Interviewer: The target is a cupin domain-containing protein from a Gemmatimonadota bacterium.

Its sequence: MAHCRSTRGANTLLALFLVAACTEAPPADAPAEDGATQLDAEVAVEPAAEANVFHPGDALPWGEPNNGMRYLALYGQSSAGGAPFVFRLEVQPGFELAPHTHPITEHMTVLSGNFFVGIGETFDRQAATAYGPGSYLAIAAGVPAYMWVEEETVVQVHGVGPLTTDFITPPEG

The starting nanobody: QVQLVESGGGLVQAGGSLRLSCAASGFTVSDYDMYWYRQAPGKEREWVAAILVFFNAKEYADSVKGRFTISRDNAKNTVYLQMNSLKPEDTAVYYCYVTAGGDYWGQGTQVTVSA

Here is the predicted structure of the unmutated complex.
Amino acid sequence: MAHCRSTRGANTLLALFLVAACTEAPPADAPAEDGATQLDAEVAVEPAAEANVFHPGDALPWGEPNNGMRYLALYGQSSAGGAPFVFRLEVQPGFELAPHTHPITEHMTVLSGNFFVGIGETFDRQAATAYGPGSYLAIAAGVPAYMWVEEETVVQVHGVGPLTTDFITPPEG
Amino acid sequence: QVQLVESGGGLVQAGGSLRLSCAASGFTVSDYDMYWYRQAPGKEREWVAAILVFFNAKEYADSVKGRFTISRDNAKNTVYLQMNSLKPEDTAVYYCYVTAGGDYWGQGTQVTVSA
Repeated sequence: MAHCRSTRGANTLLALFLVAACTEAPPADAPAEDGATQLDAEVAVEPAAEANVFHPGDALPWGEPNNGMRYLALYGQSSAGGAPFVFRLEVQPGFELAPHTHPITEHMTVLSGNFFVGIGETFDRQAATAYGPGSYLAIAAGVPAYMWVEEETVVQVHGVGPLTTDFITPPEG
Repeated sequence: QVQLVESGGGLVQAGGSLRLSCAASGFTVSDYDMYWYRQAPGKEREWVAAILVFFNAKEYADSVKGRFTISRDNAKNTVYLQMNSLKPEDTAVYYCYVTAGGDYWGQGTQVTVSA
């Protein structure tokens, strides 16, 4: 089928049919306005679209220090359910996390220092392993872990939220 | 017995302000990450704000960032949510939440923002 003949041979007749097609576009003003209003309201409640984020290494937006520890939010919010997040922690000796779980897989990359991590419901320093720069850890949802440092350490944490923390030892009543 | 009791909800005109309180008992609020969630009619419960203990960091959903502020008063063992520039889409039941050897939710407090 050499559609060379459908070329625009019906150019005049084609133009007439294309002109008829024009009559169907404009009436969208009435029903589309009503639908657009409802859709605008629905769109307003939808989750925000993901955006590009760029943090040059010499312009990192570190939070204010608190007891020698700093928090760097790089992407998203760790508490937001179903949304990706990335943050860094800069922590000093004295930093310690008791055994705890998260409802999502926590991915950690050690950027500097040494990060001590143990798996279990009891804080046992002898059962933990030290992870130096370049180390990667993924701790699965529901798996209890505990952590500490003995020198200044920077760890990057990423995952899909919420990174809520449930400590194994309940609070005192 | 961990307990969370929210208060401070009510009816407010768009553009107005409310402060929600979450009084906690059975644990110390300065020792745990604390969260505000909300649930609008016919919607899933969604996260609003968090105060993260060991970073002294605060996080906010994009829809409320710049308008809502989470804080705590350790002497009163209470977490607050200051809500400014309220919009009709902020209408929801607001819940305080903590994980402390289990999931604990308050009873919720209704916030209604009229146009």

Designer: All structures and binding outcomes here are computed predictions, not measurements.

Interviewer: The first trial changes binder Tyr32 to Glu, Ala50 to His and Leu52 to Asp. Tyr32, in CDR1, rests against target Phe167 and Pro171; the others graze the target around Ser79. Is this variant going to bind worse?

Designer: Yes, far worse in prediction, with no reliable pose. Losing aromatic packing or burying polar groups could be responsible.

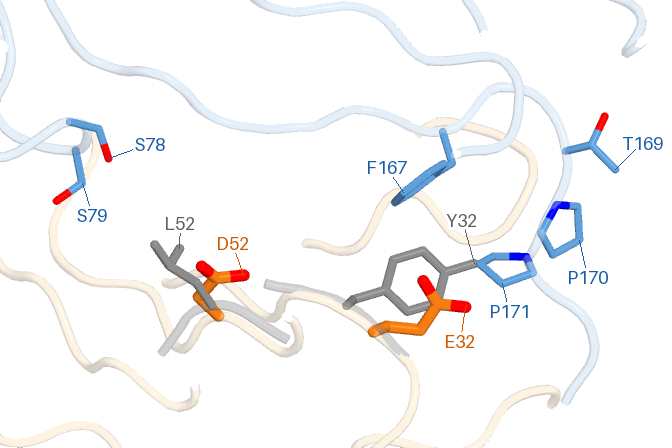
Binder Tyr32 to Glu and Leu52 to Asp near target Ser79, Phe167 and Pro171, with old side chains gray, new ones orange and target residues blue. The close-ups each come from a single predicted structure, whose polar contacts are dashed; the discussion ignores those that don't recur across predictions.

Interviewer: Binder Gly26 skims the target's C-terminus, while Glu59, in CDR2, hydrogen-bonds to target Tyr71, Ser78 and Ser79. Do Gly26 to Gln and Glu59 to Phe reduce binding?

Designer: Yes, predicted binding falls sharply, and no convincing complex emerges. Phenylalanine cannot make glutamate's hydrogen bonds, a plausible cause.

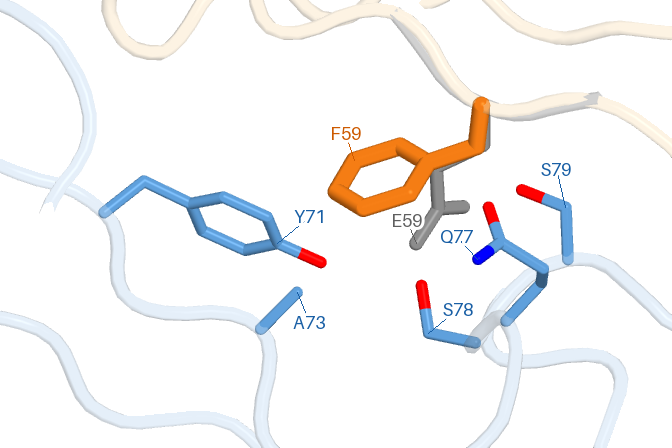
Binder Glu59 to Phe, overlaid on the earlier pose, near target Tyr71, Ser78 and Ser79.

Interviewer: Binder Tyr35 touches target Ser79 and Thr164. Thr99, in CDR3, bonds to target Thr165's backbone and contacts Asp166. Do Tyr35 to Phe and Thr99 to Asp make the binder less effective?

Designer: Yes, it is predicted to be much less effective, and its placement is uncertain. The new aspartate may repel target Asp166, though tyrosine's lost hydroxyl could also matter.

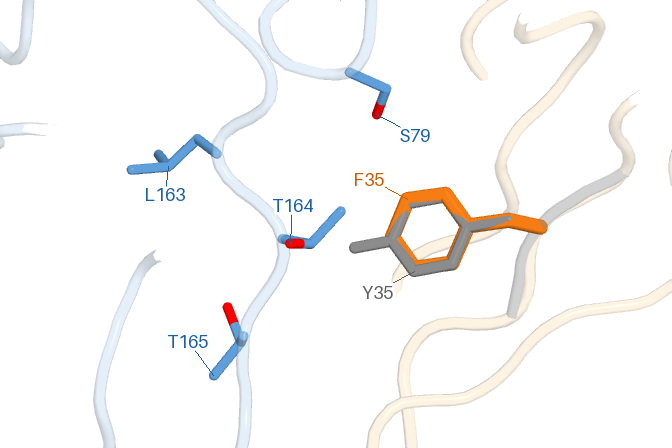
Binder Tyr35 to Phe, overlaid on the earlier pose, near target Ser79 and Thr164.

Interviewer: Take binder Gly26 to His, Glu59 to Gln and Thr99 to His, at positions facing the target's tail, serine pair and Asp166, respectively. What is the expected outcome?

Designer: Likely severely impaired relative to the start. Gln59 keeps the serine bonds but loses target Tyr71, and His26 finds no lasting contact. His99 bonds to target Asp166, but the binder shifts and its Gly102 loses that partner. These losses may outweigh the gain.

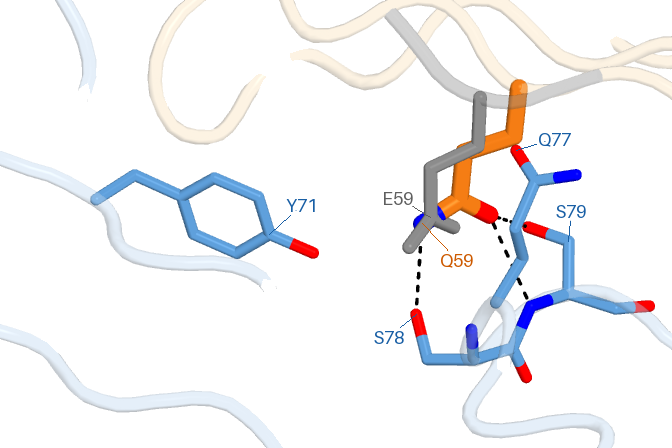
Binder Glu59 to Gln beside target Tyr71, Ser78 and Ser79.

Interviewer: Binder Asn56 brushes target Asn66, and Thr99 bonds to the target backbone. Tell me if Asn56 to Gln with Thr99 to Tyr compromises binding.

Designer: Yes, modelled binding is compromised. Gln56 bonds to target Asn66, and Tyr99 lies against target Asp166. However, hydrogen bonds from binder positions 60, 99 and 102 disappear as the pose moves, possibly explaining the decline.

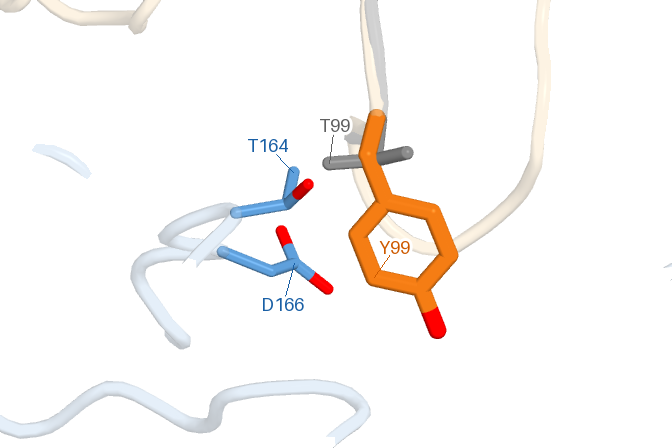
Binder Thr99 to Tyr near target Thr164 and Asp166, with the old binder overlaid on the new pose.

Interviewer: Binder Ala50 and Tyr97 graze target Ser79 and Thr164, respectively, and Gly101's backbone bonds to target Asp166. Do Ala50 to Val, Tyr97 to Ile and Gly101 to His leave binding unchanged?

Designer: No, computed binding drops steeply. His101 adds contacts with target Phe167, Ile168 and Pro170, Val50 stays marginal, and Ile97 loses touch. The contacts don't explain so large a fall.

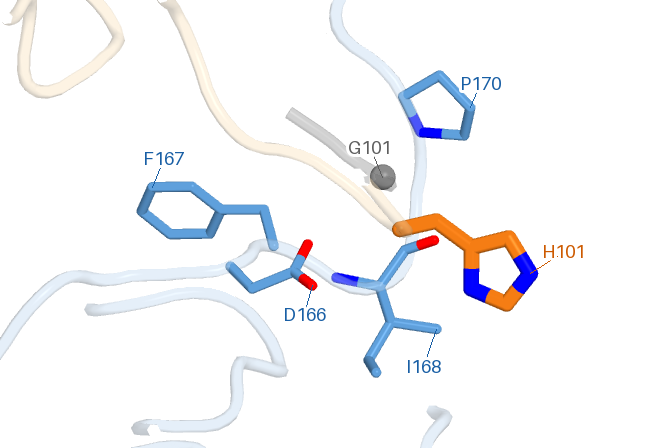
Binder Gly101 to His among target Asp166, Phe167, Ile168 and Pro170.

Interviewer: Consider binder Tyr32 to Gln, Glu59 to Ser and Thr99 to Gln. The old residues meet the target's Pro171, serine pair and Thr165, respectively. Is this variant going to bind worse?

Designer: Yes, it is expected to bind far worse, with no dependable pose. Disturbing these separate patches together is probably too much. The start remains the best design so far.

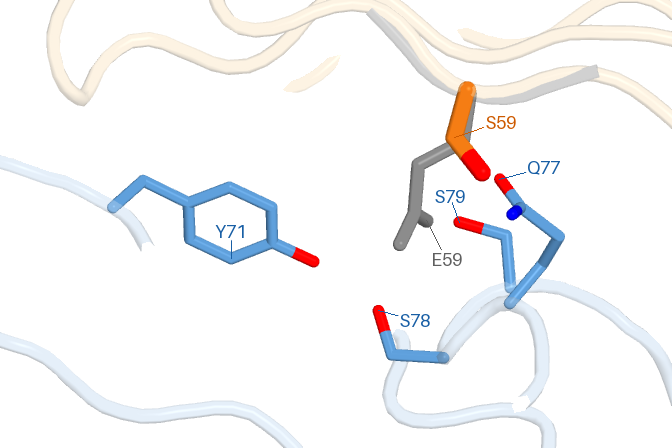
Binder Glu59 to Ser, overlaid on the earlier pose, near target Tyr71, Ser78 and Ser79.

Interviewer: Binder Ala57 touches target Tyr71, Ala100 touches target Pro171, and Gly101 bonds to target Asp166. Do Ala57 to Val, Ala100 to Ile and Gly101 to Arg reduce binding?

Designer: No, they increase predicted binding, and all three are carried forward. Each keeps its partner, and Arg101 also reaches target Ile168 and Pro170. Binder Thr99 gains a bond to target Asp166, while Glu59 loses its bond to target Tyr71. Fuller nonpolar packing may help, but no single mutation can take the credit.

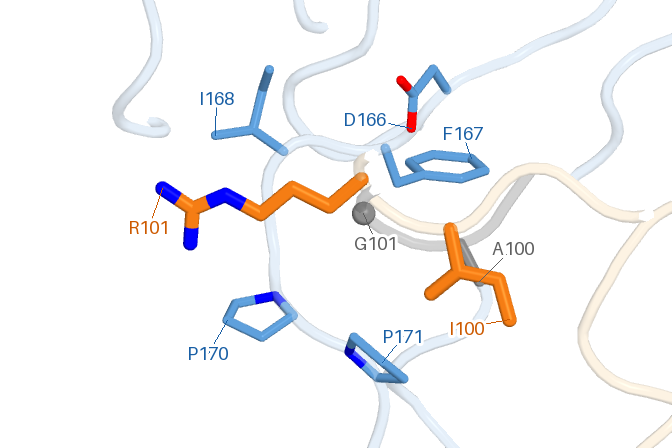
Binder Gly101 to Arg and Ala100 to Ile near target Ile168, Pro170 and Pro171, with the old binder overlaid on the new pose.

Interviewer: Binder Thr99 and Arg101 now both bond to target Asp166. Do Thr99 to Asp and Arg101 to Lys render the binder less effective?

Designer: Yes, far less effective in prediction. Lys101 keeps the backbone bond, but Asp99 puts negative charge beside target Asp166. Repulsion is the likely problem, consistent with the earlier Asp99 variant.

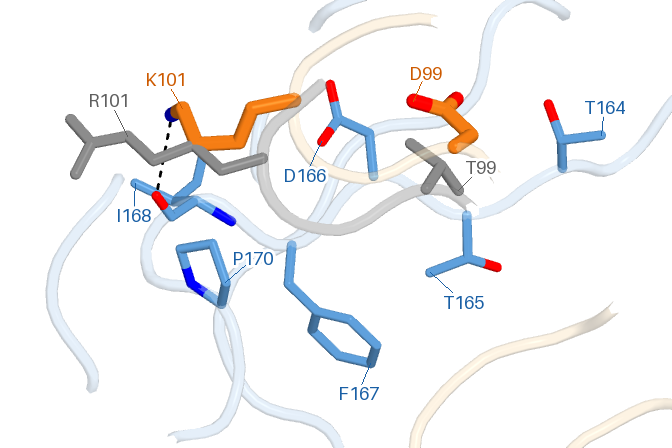
Binder Arg101 to Lys and Thr99 to Asp around target Asp166, Ile168 and Pro170.

Interviewer: Binder Val53 has no stable target contact, whereas Thr99 holds target Asp166. How should Val53 to Gly with Thr99 to Tyr compare with the best design so far?

Designer: Predicted binding is comparable, so neither is kept. Tyr99 loses the hydrogen bond but lies against target Thr164 and Asp166, and binder Phe54 gains target Met69. Packing may compensate here, unlike in the earlier Tyr99 variant.

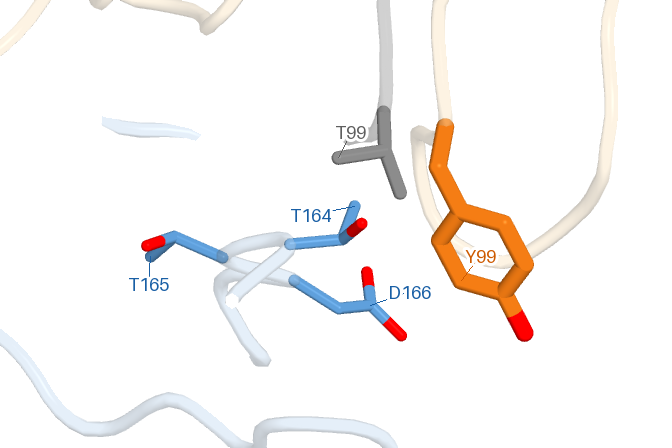
Binder Thr99 to Tyr beside target Thr164, Thr165 and Asp166.

Interviewer: In CDR2, Phe54 nestles against target Leu89 and Phe95, and Val57 against target Tyr71. Tell me if Phe54 to Leu with Val57 to Thr compromises binding.

Designer: No, modelled binding is intact, though neither is adopted. Those contacts persist, probably because leucine remains hydrophobic and threonine resembles valine in shape.

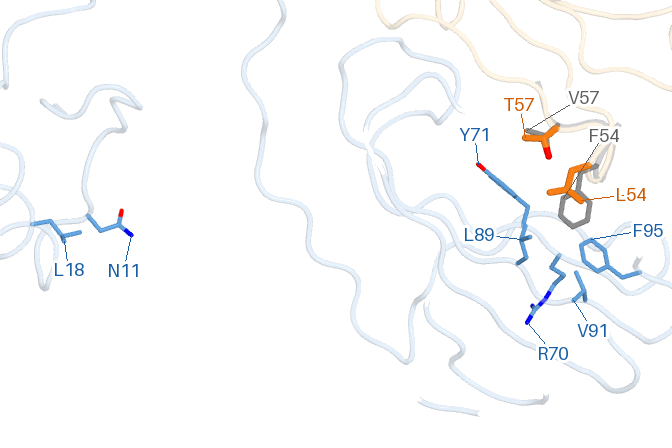
Binder Phe54 to Leu and Val57 to Thr near target Tyr71, Leu89 and Phe95.

Interviewer: Binder Phe54 sits on that same patch, and Arg101 lies along target Ile168 and Pro170. Do Phe54 to Leu and Arg101 to Gly leave binding unchanged?

Designer: Yes, essentially unchanged in prediction, and neither is retained. Leu54 touches target Leu89, Gly101 keeps the backbone bond to target Asp166, and binder Asp33 gains a bond to target Thr165. The arginine side chain appears dispensable here.

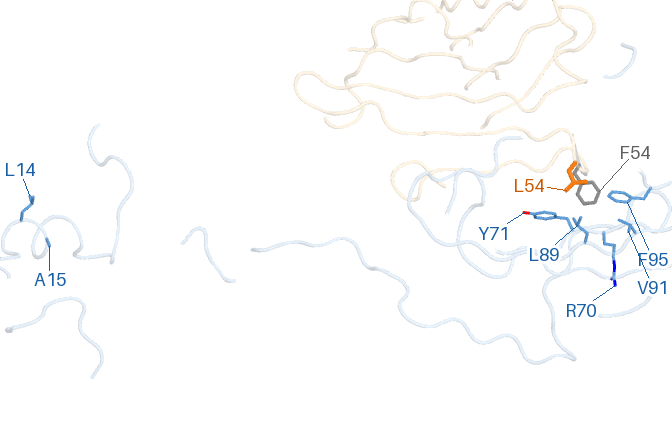
Binder Phe54 to Leu beside target Leu89, Val91 and Phe95.

Interviewer: Binder Asn56 currently has no steady partner, and Val57 meets target Tyr71. Is a variant with Asn56 to Lys and Val57 to Met going to bind worse?

Designer: No, it is expected to bind about equally, so the best design so far stands. Lys56 reaches target Asn66 and Met57 stays on target Tyr71, whose ring seems to accept varied neighbors.

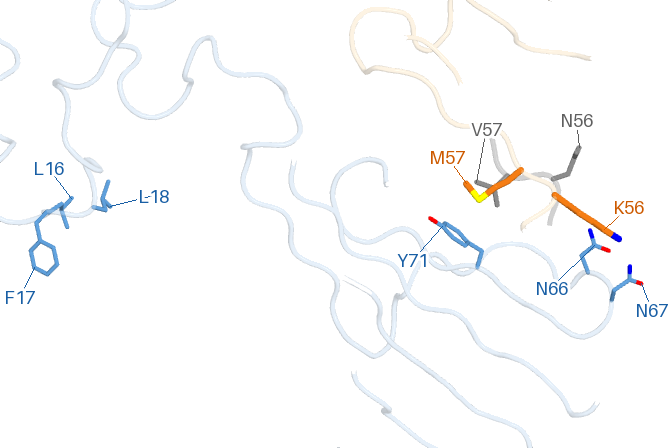
Binder Val57 to Met and Asn56 to Lys near target Asn66 and Tyr71.

Interviewer: Asp31, in CDR1, sits near the similarly charged target Glu172, while Asp103, in CDR3, makes no lasting contact. Do Asp31 to Val and Asp103 to His reduce binding?

Designer: No, computed binding increases, and both are kept. Val31 settles on target Pro171, while binder Thr28 and Tyr32 gain hydrogen bonds to the backbone of the target's tail. Trading repulsion for packing probably helps. His103 still has no steady partner, but its contribution cannot be excluded.

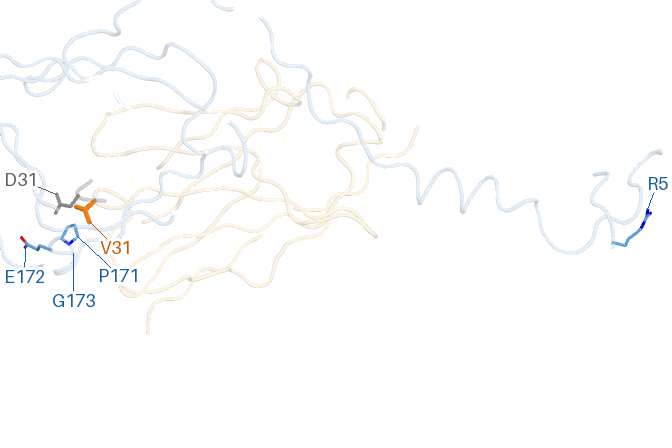
Binder Asp31 to Val near target Pro171, Glu172 and Gly173.

Interviewer: Binder Tyr32 now touches target Pro170 and Pro171, bonding to the latter's backbone, and Asn56 contacts target Asn66. Do Tyr32 to Met and Asn56 to Gly make the binder less effective?

Designer: No, more effective in prediction, so both are carried forward. Met32 stays against target Pro171 without the hydrogen bond, and Gly56 only skims target Asn66. Contacts are mostly lost, so they don't explain the gain.

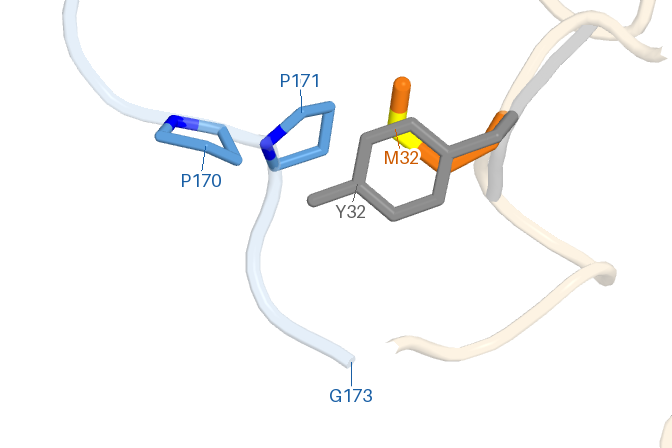
Binder Tyr32 to Met beside target Pro170, Pro171 and Gly173.

Interviewer: Which design is best overall?

Designer: The one combining Val31, Met32, Gly56, Val57, Ile100, Arg101 and His103. It has a confidently modelled interface and is predicted to bind far better than the start.

Its sequence: QVQLVESGGGLVQAGGSLRLSCAASGFTVSVMDMYWYRQAPGKEREWVAAILVFFGVKEYADSVKGRFTISRDNAKNTVYLQMNSLKPEDTAVYYCYVTIRGHYWGQGTQVTVSA

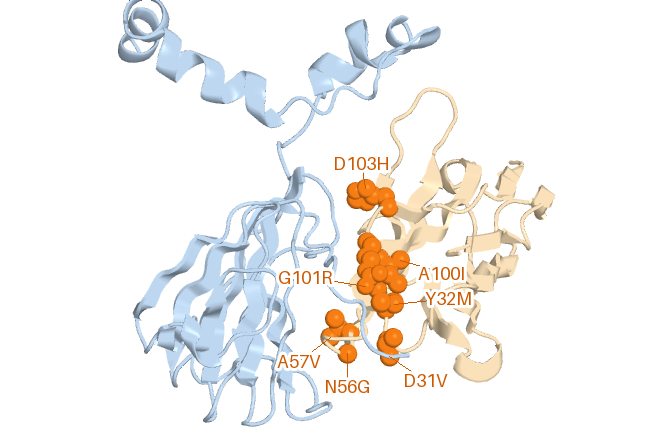
The final complex, with the target pale blue, the binder pale orange and side chains that differ from the start as orange spheres.

Interviewer: What does this target want from a binder?

Designer: The predictions favor nonpolar side chains at binder positions 31, 32 and 100, against target Pro170 and Pro171. Binder Phe54 and Phe55 cover a hydrophobic patch including target Met69, Tyr71, Leu89 and Phe95. Leucine is tolerated at binder position 54, as are valine, threonine and methionine at 57.

They also favor keeping binder Glu59 bonded to target Ser78 and Ser79, with binder Tyr35 and Trp47 packed alongside. Target Asp166 suits a neutral neighbor such as binder Thr99, plus a backbone bond from position 101.

They argue against placing acidic residues beside target Asp166 or Glu172, replacing binder Glu59, or putting glutamate or glutamine at position 32. Because the mutations always come in groups, each of these preferences is an inference.